Scientist: The target is an L,D-transpeptidase family protein from Sphingomonas.
Target sequence: MKRLLIACTAVALLSGCETSPGPYRDIAVAPPAPVIDNPLTTAAEREAAAKFGGTALRPGDYRILPAAAIPAKGEVKVLVSLRNQKTYVYKAGQLIAISTSSHGTADHPTDPGQFKILQKKPFHRSNKYSNAPMPHMQRLDKWGRAFHGGVVPGYPASHGCIRLPPKMAKALYGLTKVGDVVEIEA
Starting binder sequence: MSEVERKMEELYRKFMKIYEESGSEAAEDPFYEFPMFIQRALDRGELEETDEKFNRYLEELEELYQ

The predicted pose of the binder on its target:
């Protein structure tokens, strides 16, 4: 019979969290961030942390591997993470770039899913989404949602398109071709 | 003429001058500067999407880069 109860408790007490705020104000803490079920984004962030030394980017920032480190051949695939507000670029199955991006507002959401680049234009004027300028436009669907160069302010600001920093939009435009896969993950 | 319209015209004329004199490669930086100003102004509500100068300039850009 061994019941060594060490209740040790160092209980101490614990506690340090007691602040006693004013009564009856709602101090409901926001629920914890949901567990993310975004496997592509999780993998992309892990690889980006390894390749770039971290994934913290200021709005409008991007990073691209040196040309010598980019595979000369292979398919290009693009991943957009709506939650992280980032776009990740793969070539030959390897992550080669990470960028901040700005997608649609809650009133004009960008839909998750798998897409292909349908059309590319060096400049396009959106006839459907506020007549906004769309440099280095790459169309993703029949409704006119696209990648393009734009202001990336650190929050969703578009009418559904994915804005990239201008130099990143140009770089991506030079890497992709019509038919390349784009995955948009929540 | 509002200050936004004045700046829009200034940036468009800057782009067009370089484009006409030296071609699209030389005009690359002003090619970004003008649309980025417009996008910021639209995002801030300082420019209406129905503005005639705005629409004319963008139509002209679209024709140049078709």
């Amino acid at each position: 019979m061994k019941r060594l109860l060490i209740a040790c408790t160092a209980v101490a007490l614990l506690s340090g969290c007691e602040t006693s705020p004013g009564p009856y104000r709602d101090i409901a803490v926001a629920p914890p961030a949901p567990v993310i079920d975004n496997p592509l984004t999780t993998a992309a962030e892990r690889e980006a942390a390894a390749k770039f030394g971290g994934t913290a980017l200021r709005p409008g920032d991007y990073r691209i591997l040196p040309a010598a480190a980019i595979p000369a051949k292979g398919e290009v695939k693009v991943l957009v993470s709506l939650r992280n507000q980032k776009t990740y670029v793969y070539k030959a199955g390897q992550l080669i770039a990470i960028s901040t991006s700005s997608h649609g507002t809650a009133d004009h959401p960008t839909d998750p899913g798998q897409f292909k680049i349908l059309q590319k234009k060096p400049f396009h004027r959106s006839n459907k989404y506020s007549n906004a300028p769309m440099p280095h436009m790459q169309r993703l669907d029949k409704w006119g949602r696209a990648f393009h160069g734009g202001v990336v302010p650190g929050y969703p600001a578009s009418h559904g398109c994915i804005r990239l920093p201008p130099k990143m939009a140009k770089a991506l435009y030079g890497l992709t071709k019509v038919g390349d896969v784009v995955e948009i993950e929540a | 003429m509002s200050e936004v319209e004045r700046k829009m015209e200034e940036l468009y004329r800057k782009f067009m001058k370089i484009y006409e004199e030296s071609g699209s490669e030389a005009a690359e930086d002003p090619f970004y500067e003008f649309p980025m100003f417009i996008q910021r102004a639209l995002d801030r509500g300082e420019l209406e999407e129905t503005d005639e100068k705005f629409n004319r300039y963008l139509e002209e850009l679209e024709e140049l880069y078709q």
Every structure and every binding effect discussed here is computed by a model, not measured at the bench. Trial 1 is L58Y, on the binder's third helix. What happens?

Colleague: The modelled interface deteriorates, so the starting design remains the template. In it, the binder's L58 sits against the target's R125 and P133. With Y58 the model can't place the binder with confidence, so there are no new contacts to read. Perhaps the larger, more polar side chain suits this greasy spot less well.

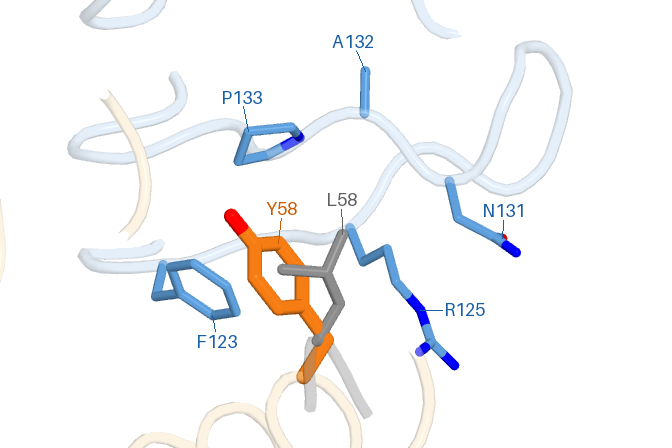
L58Y in close-up, with the old side chain gray, the new one orange, and the target's F123, R125, N131, A132 and P133 blue. The close-ups each come from a single predicted structure, whose polar contacts are dashed; only those that persist from model to model count as bonds in the text.

Scientist: Trial 2 is E49D, in the loop before helix 3. One carbon shorter, same charge.

Colleague: It is predicted to bind worse, and the template stays. E49 lies against the target's S130, and its backbone hydrogen-bonds to N131. The pose for D49 is too uncertain to show what replaces this. Since the charge is unchanged, the shorter reach may be what matters.

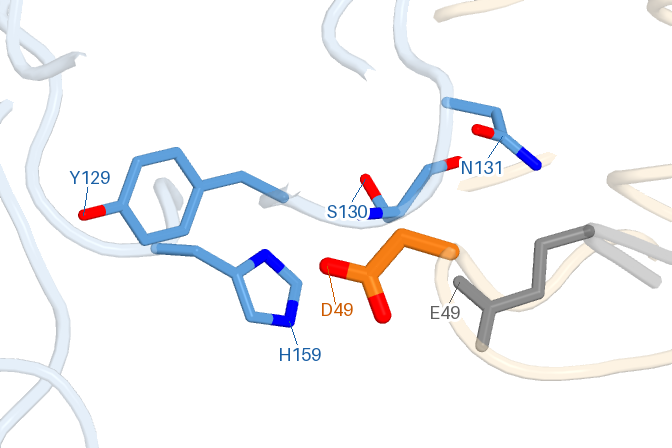
E49D laid onto the earlier design's pose, with the target's Y129, S130, N131 and H159.

Scientist: Trial 3 joins three substitutions: Y32R on helix 2, plus F54V + L58F on helix 3.

Colleague: The predicted effect is negative, and none is kept. In the template, Y32 hydrogen-bonds to the target's H136 and also touches P166, F54 covers N131, and L58 meets R125 and P133. The variant has no reliable pose. R32 would bring positive charge close to the target's K167 and K170, a plausible cost, but the trial can't separate the three.

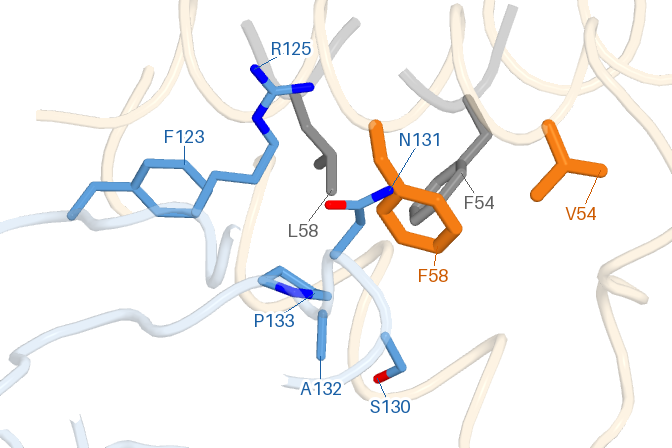
L58F and F54V laid onto the earlier design's pose, with the target's F123, R125, S130, N131, A132 and P133.

Scientist: Trial 4 is Q39F + F54Q + L58D, the first on helix 2 and the others on helix 3.

Colleague: A predicted loss, and the template is unchanged. Q39 touches the target's G150, V151 and R163, and its side chain hydrogen-bonds to V151's backbone. Phenylalanine can't make that bond, while Q54 and D58 put polar groups where greasy ones were. Any of these could hurt; the model offers no dependable pose to decide between them.

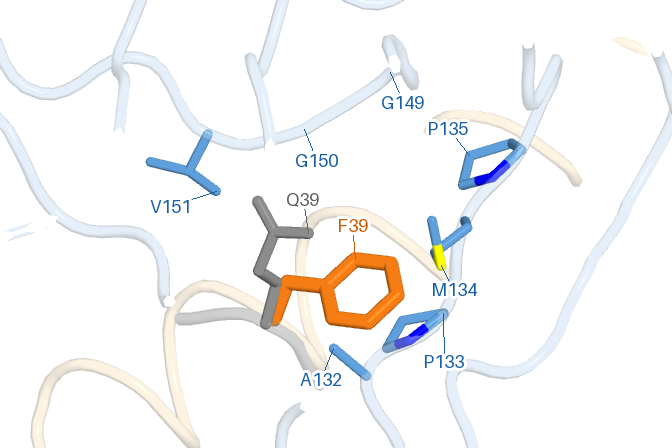
Q39F laid onto the earlier design's pose, with the target's A132, P133, M134, P135, G149, G150 and V151.

Scientist: Trial 5 is M36A + Q39R on helix 2, with Y65E near the end of helix 3.

Colleague: This one is predicted to bind worse too, so nothing carries forward. M36 fills space beside the target's G150, V151 and P166, and Y65 lies on F123. A36 is much smaller, R39 would place positive charge near the target's R163, and E65 gives up an aromatic ring. Those are likely costs, but the new pose is unclear and the blame can't be divided.

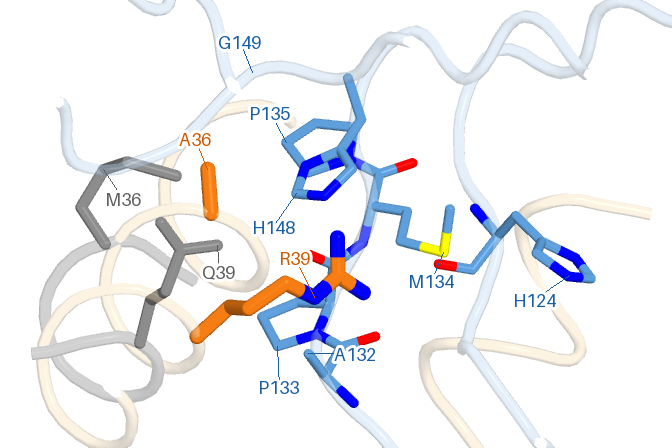
Q39R and M36A laid onto the earlier design's pose, with the target's H124, A132, P133, M134, P135, H148 and G149.

Scientist: Trial 6 is Y32F on helix 2, with E59D + L64I on helix 3.

Colleague: The modelled interface improves, and all three substitutions enter the template. F32 loses the hydrogen bond to the target's H136 but still touches H136 and P166, and now reaches K167 and K170 as well. D59 forms a salt bridge with R125, which E59 hardly met. In exchange, E62 loses its salt bridge and hydrogen bond there, and N55 loses a backbone hydrogen bond. Residue 64 has no lasting contact before or after. The wider contact of F32 may help, though the trial doesn't isolate it.

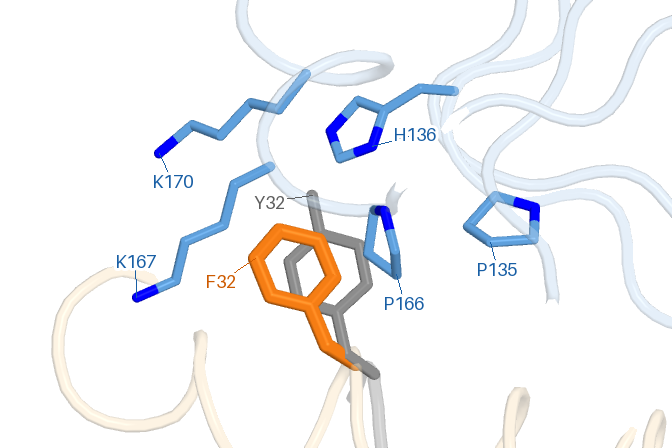
Y32F in close-up, with the target's P135, H136, P166, K167 and K170.

Scientist: Trial 7 puts L58Y on this new template.

Colleague: The modelled interface deteriorates sharply, and L58 stays. It still rests on the target's R125 and P133, and the tyrosine version again lacks a trustworthy pose. Size and added polarity remain the likeliest objections, but no contact confirms them.

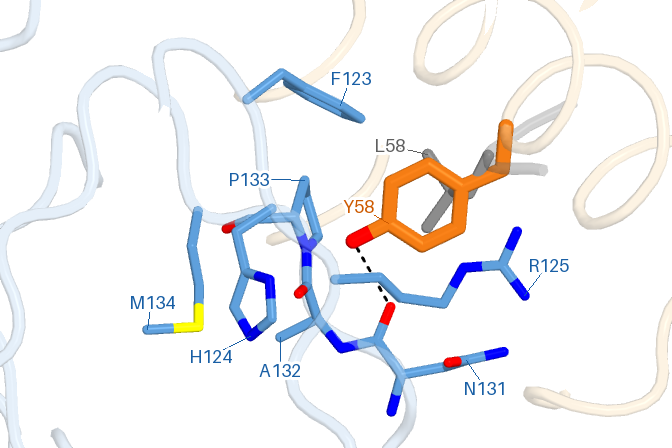
L58Y in close-up, with the target's F123, H124, R125, N131, A132, P133 and M134.

Scientist: Trial 8 is F32Y + L58A, which restores the original residue at 32 and trims the one at 58.

Colleague: The predicted effect is negative, and the template holds. F32 was spread over the target's H136, P166, K167 and K170, and L58 over R125 and P133. Alanine is too small to cover much of that second surface, a probable loss. With no confident pose, the share due to Y32 is unknown.

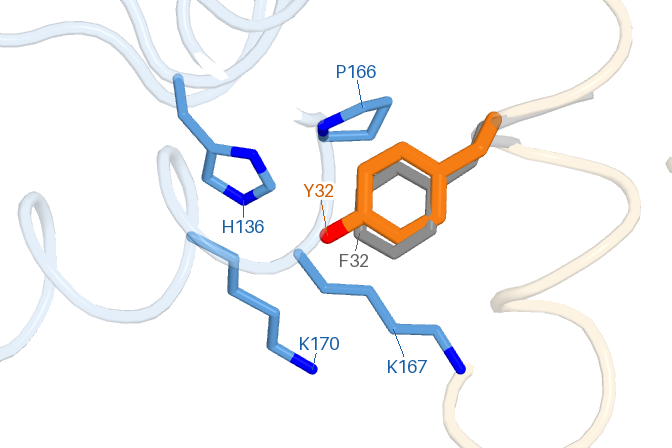
F32Y in close-up, with the target's H136, P166, K167 and K170.

Scientist: Trial 9 is a single substitution in the middle of helix 2, P35T.

Colleague: A large predicted gain, and T35 joins the template. P35 touches the target's P133 and P135; T35 keeps only P133. The contacts therefore don't explain the improvement. One possible reason lies within the binder: proline generally fits poorly inside a helix, and threonine is easier to accommodate.

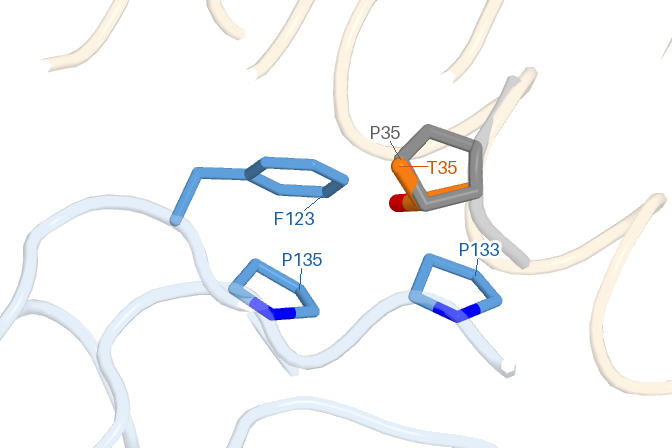
P35T in close-up, with the target's F123, P133 and P135.

Scientist: Trial 10 is F32Y + M36F on helix 2, with F54D on helix 3.

Colleague: It is predicted to bind far worse, so the template stays put. Y32 regains the hydrogen bond to the target's H136 and adds one to P166's backbone, but loses K167 and K170. F36 touches the same G150, V151 and P166 as M36 did. D54 has no steady contact, whereas F54 lay on N131. The binder's D29 also loses its salt bridge with K167. Swapping an aromatic ring for a small charged group at 54 is a reasonable suspect, not a proven one.

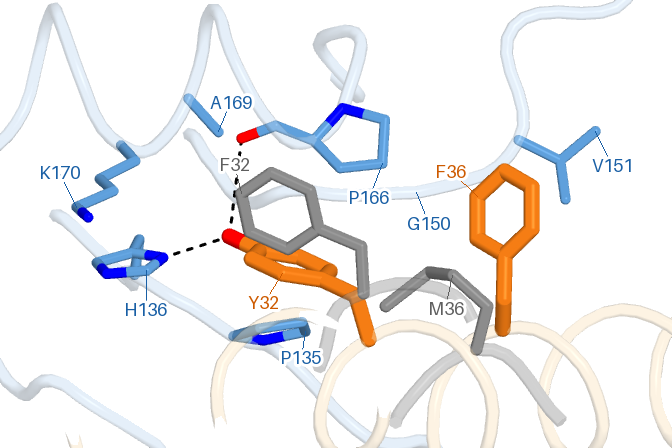
F32Y and M36F in close-up, with the target's P135, H136, G150, V151, P166, A169 and K170.

Scientist: Trial 11 is D43E at the end of helix 2, E49R in the loop, and Q66D at the C-terminus.

Colleague: A large predicted loss, with nothing kept. The binder settles in a different pose, so contacts can't be matched one to one. D43 had a salt bridge with the target's R163; E43 pairs with R58 instead. E49 had held S130, partly through a side-chain hydrogen bond to its backbone, while R49 lies on Y155. Residue 66 matters little in either pose. Reversing the charge at 49 may help dislodge the binder, but the three changes came together.

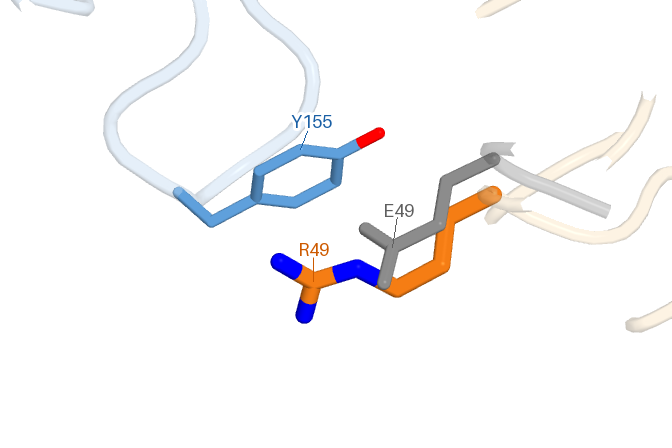
E49R, with the old binder laid onto the new pose and the target's Y155.

Scientist: Trial 12 is R40D on helix 2 with F54M on helix 3.

Colleague: The predicted effect is close to neutral, so the template isn't replaced. R40 leans on the target's V151, which D40 scarcely meets, and M54 loses F54's contact with N131. Meanwhile M36 gains P135 and G149, and Q39 trades its contact with V151 for a side-chain hydrogen bond to P133's backbone. The gains and losses may roughly cancel.

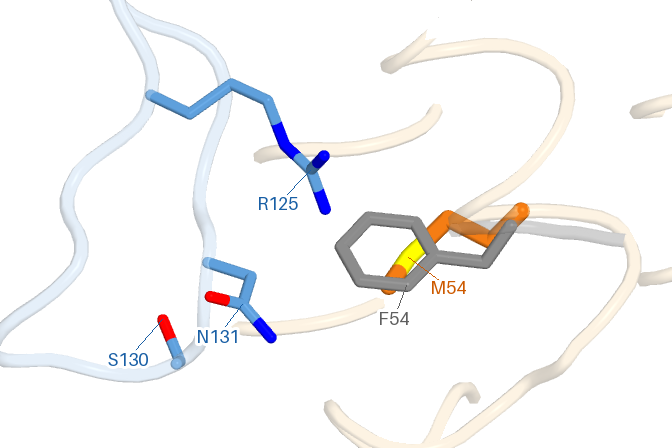
F54M in close-up, with the target's R125, S130 and N131.

Scientist: Trial 13 tests L58Y alone once more, now that T35 is in the template.

Colleague: The modelled interface deteriorates, and leucine stays. This time the pose is clear: Y58 keeps the target's R125 and P133, adds F123 and N131, and hydrogen-bonds to N131's backbone. Nearby, E49 swaps its side-chain bond to S130's backbone for a backbone bond to N131. On contacts alone Y58 looks richer, so they don't explain the loss.

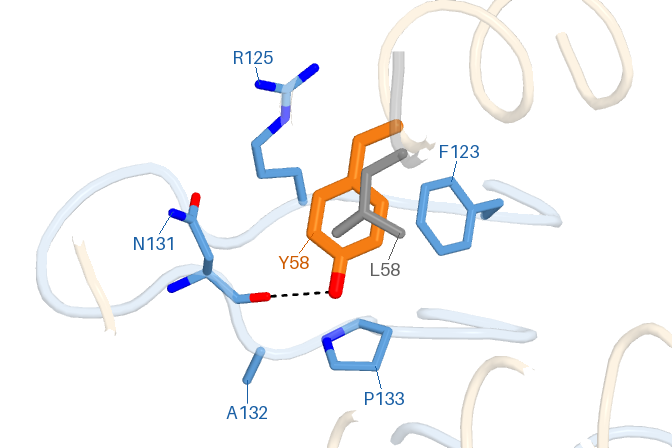
L58Y in close-up, with the target's F123, R125, N131, A132 and P133.

Scientist: Trial 14 is Q39E on helix 2 with E49P in the loop.

Colleague: It is predicted to bind better, and both substitutions enter the template. E39 keeps the hydrogen bond to V151's backbone and adds a salt bridge with the target's R163, though it gives up G150. P49 still touches S130, and its backbone hydrogen-bonds to N131. The binder's E62 also regains a salt bridge with R125. Negative charge facing R163 is a sensible reason for the gain, but P49 may share in it.

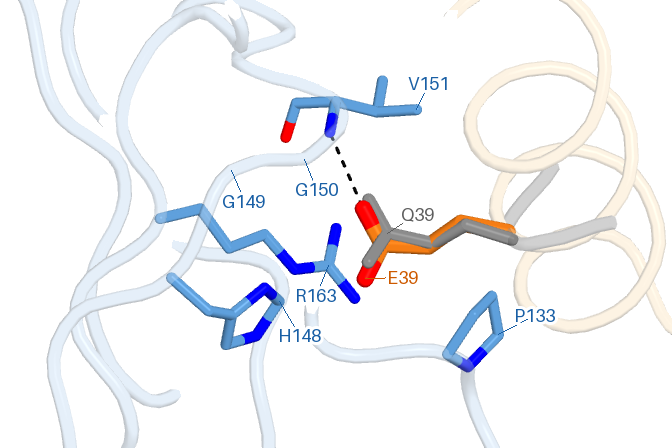
Q39E in close-up, with the target's P133, H148, G149, G150, V151 and R163.

Scientist: Trial 15 is E25D in the loop before helix 2, D43E at that helix's end, and L58Y on helix 3.

Colleague: The modelled interface deteriorates sharply, and the template is kept. E43 still pairs with the target's R163, and D25 only grazes K170. Y58 makes the same broad contacts as in trial 13, but N55 loses its hydrogen bonds to R125 and N131, and L42 loses A132. Those losses fit the result, though no single substitution can be blamed.

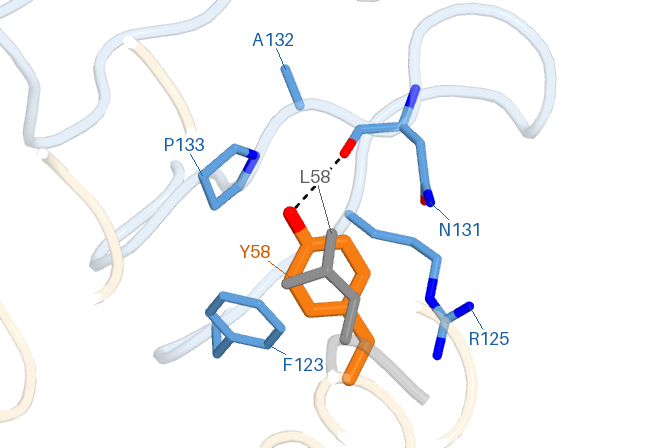
L58Y in close-up, with the target's F123, R125, N131, A132 and P133.

Scientist: Which design is the best overall, then?

Colleague: The template left by trial 14. It carries Y32F, P35T, Q39E, E49P, E59D and L64I, and is predicted to bind far better than the starting design.
Final binder sequence: MSEVERKMEELYRKFMKIYEESGSEAAEDPFFEFTMFIERALDRGELEPTDEKFNRYLDELEEIYQ

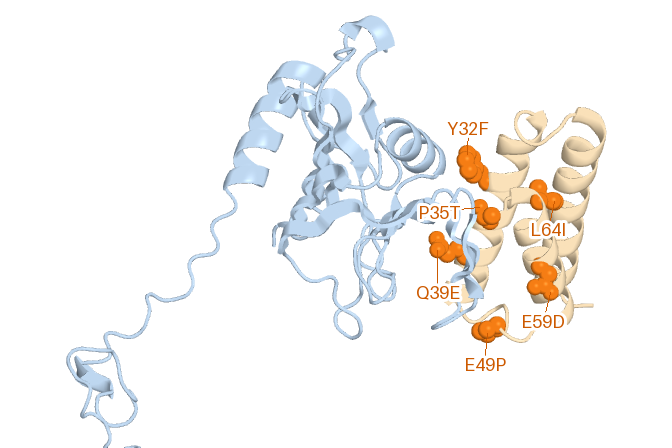
The whole final complex, with the target pale blue, the binder pale orange, and side chains that differ from the start as orange spheres.

Scientist: What does this target want from a binder?

Colleague: The predictions favor a greasy core ringed by negative charge. On helix 3, L58 should stay leucine: tyrosine loses every time, including three trials on its own, and F, D and A fall in losing combinations. F31, L61 and Y65 cover the target's F123, and I38 covers P133. M36 fills the space by G150 and V151; A and F there appear only in losing combinations. F54 suits N131, since V, Q and D come with losses, while M comes with a neutral result.

Around that core, acids answer the target's basic residues: E28 and D29 face K170 and K167, E39 and D43 face R163, and D59 and E62 face R125. Keep aspartate at 43, as glutamate features in two large losses, though never alone. Avoid arginine at 32, 39 and 49, with the caution that each was tested only alongside other changes.

At 32, phenylalanine is favored over tyrosine, again only from combinations. T35 is the clearest single gain, even though its contacts don't show why. At 49, proline is favored alongside E39, while aspartate alone does worse than glutamate in the starting design. And Y58 teaches caution: more contacts don't guarantee a better prediction.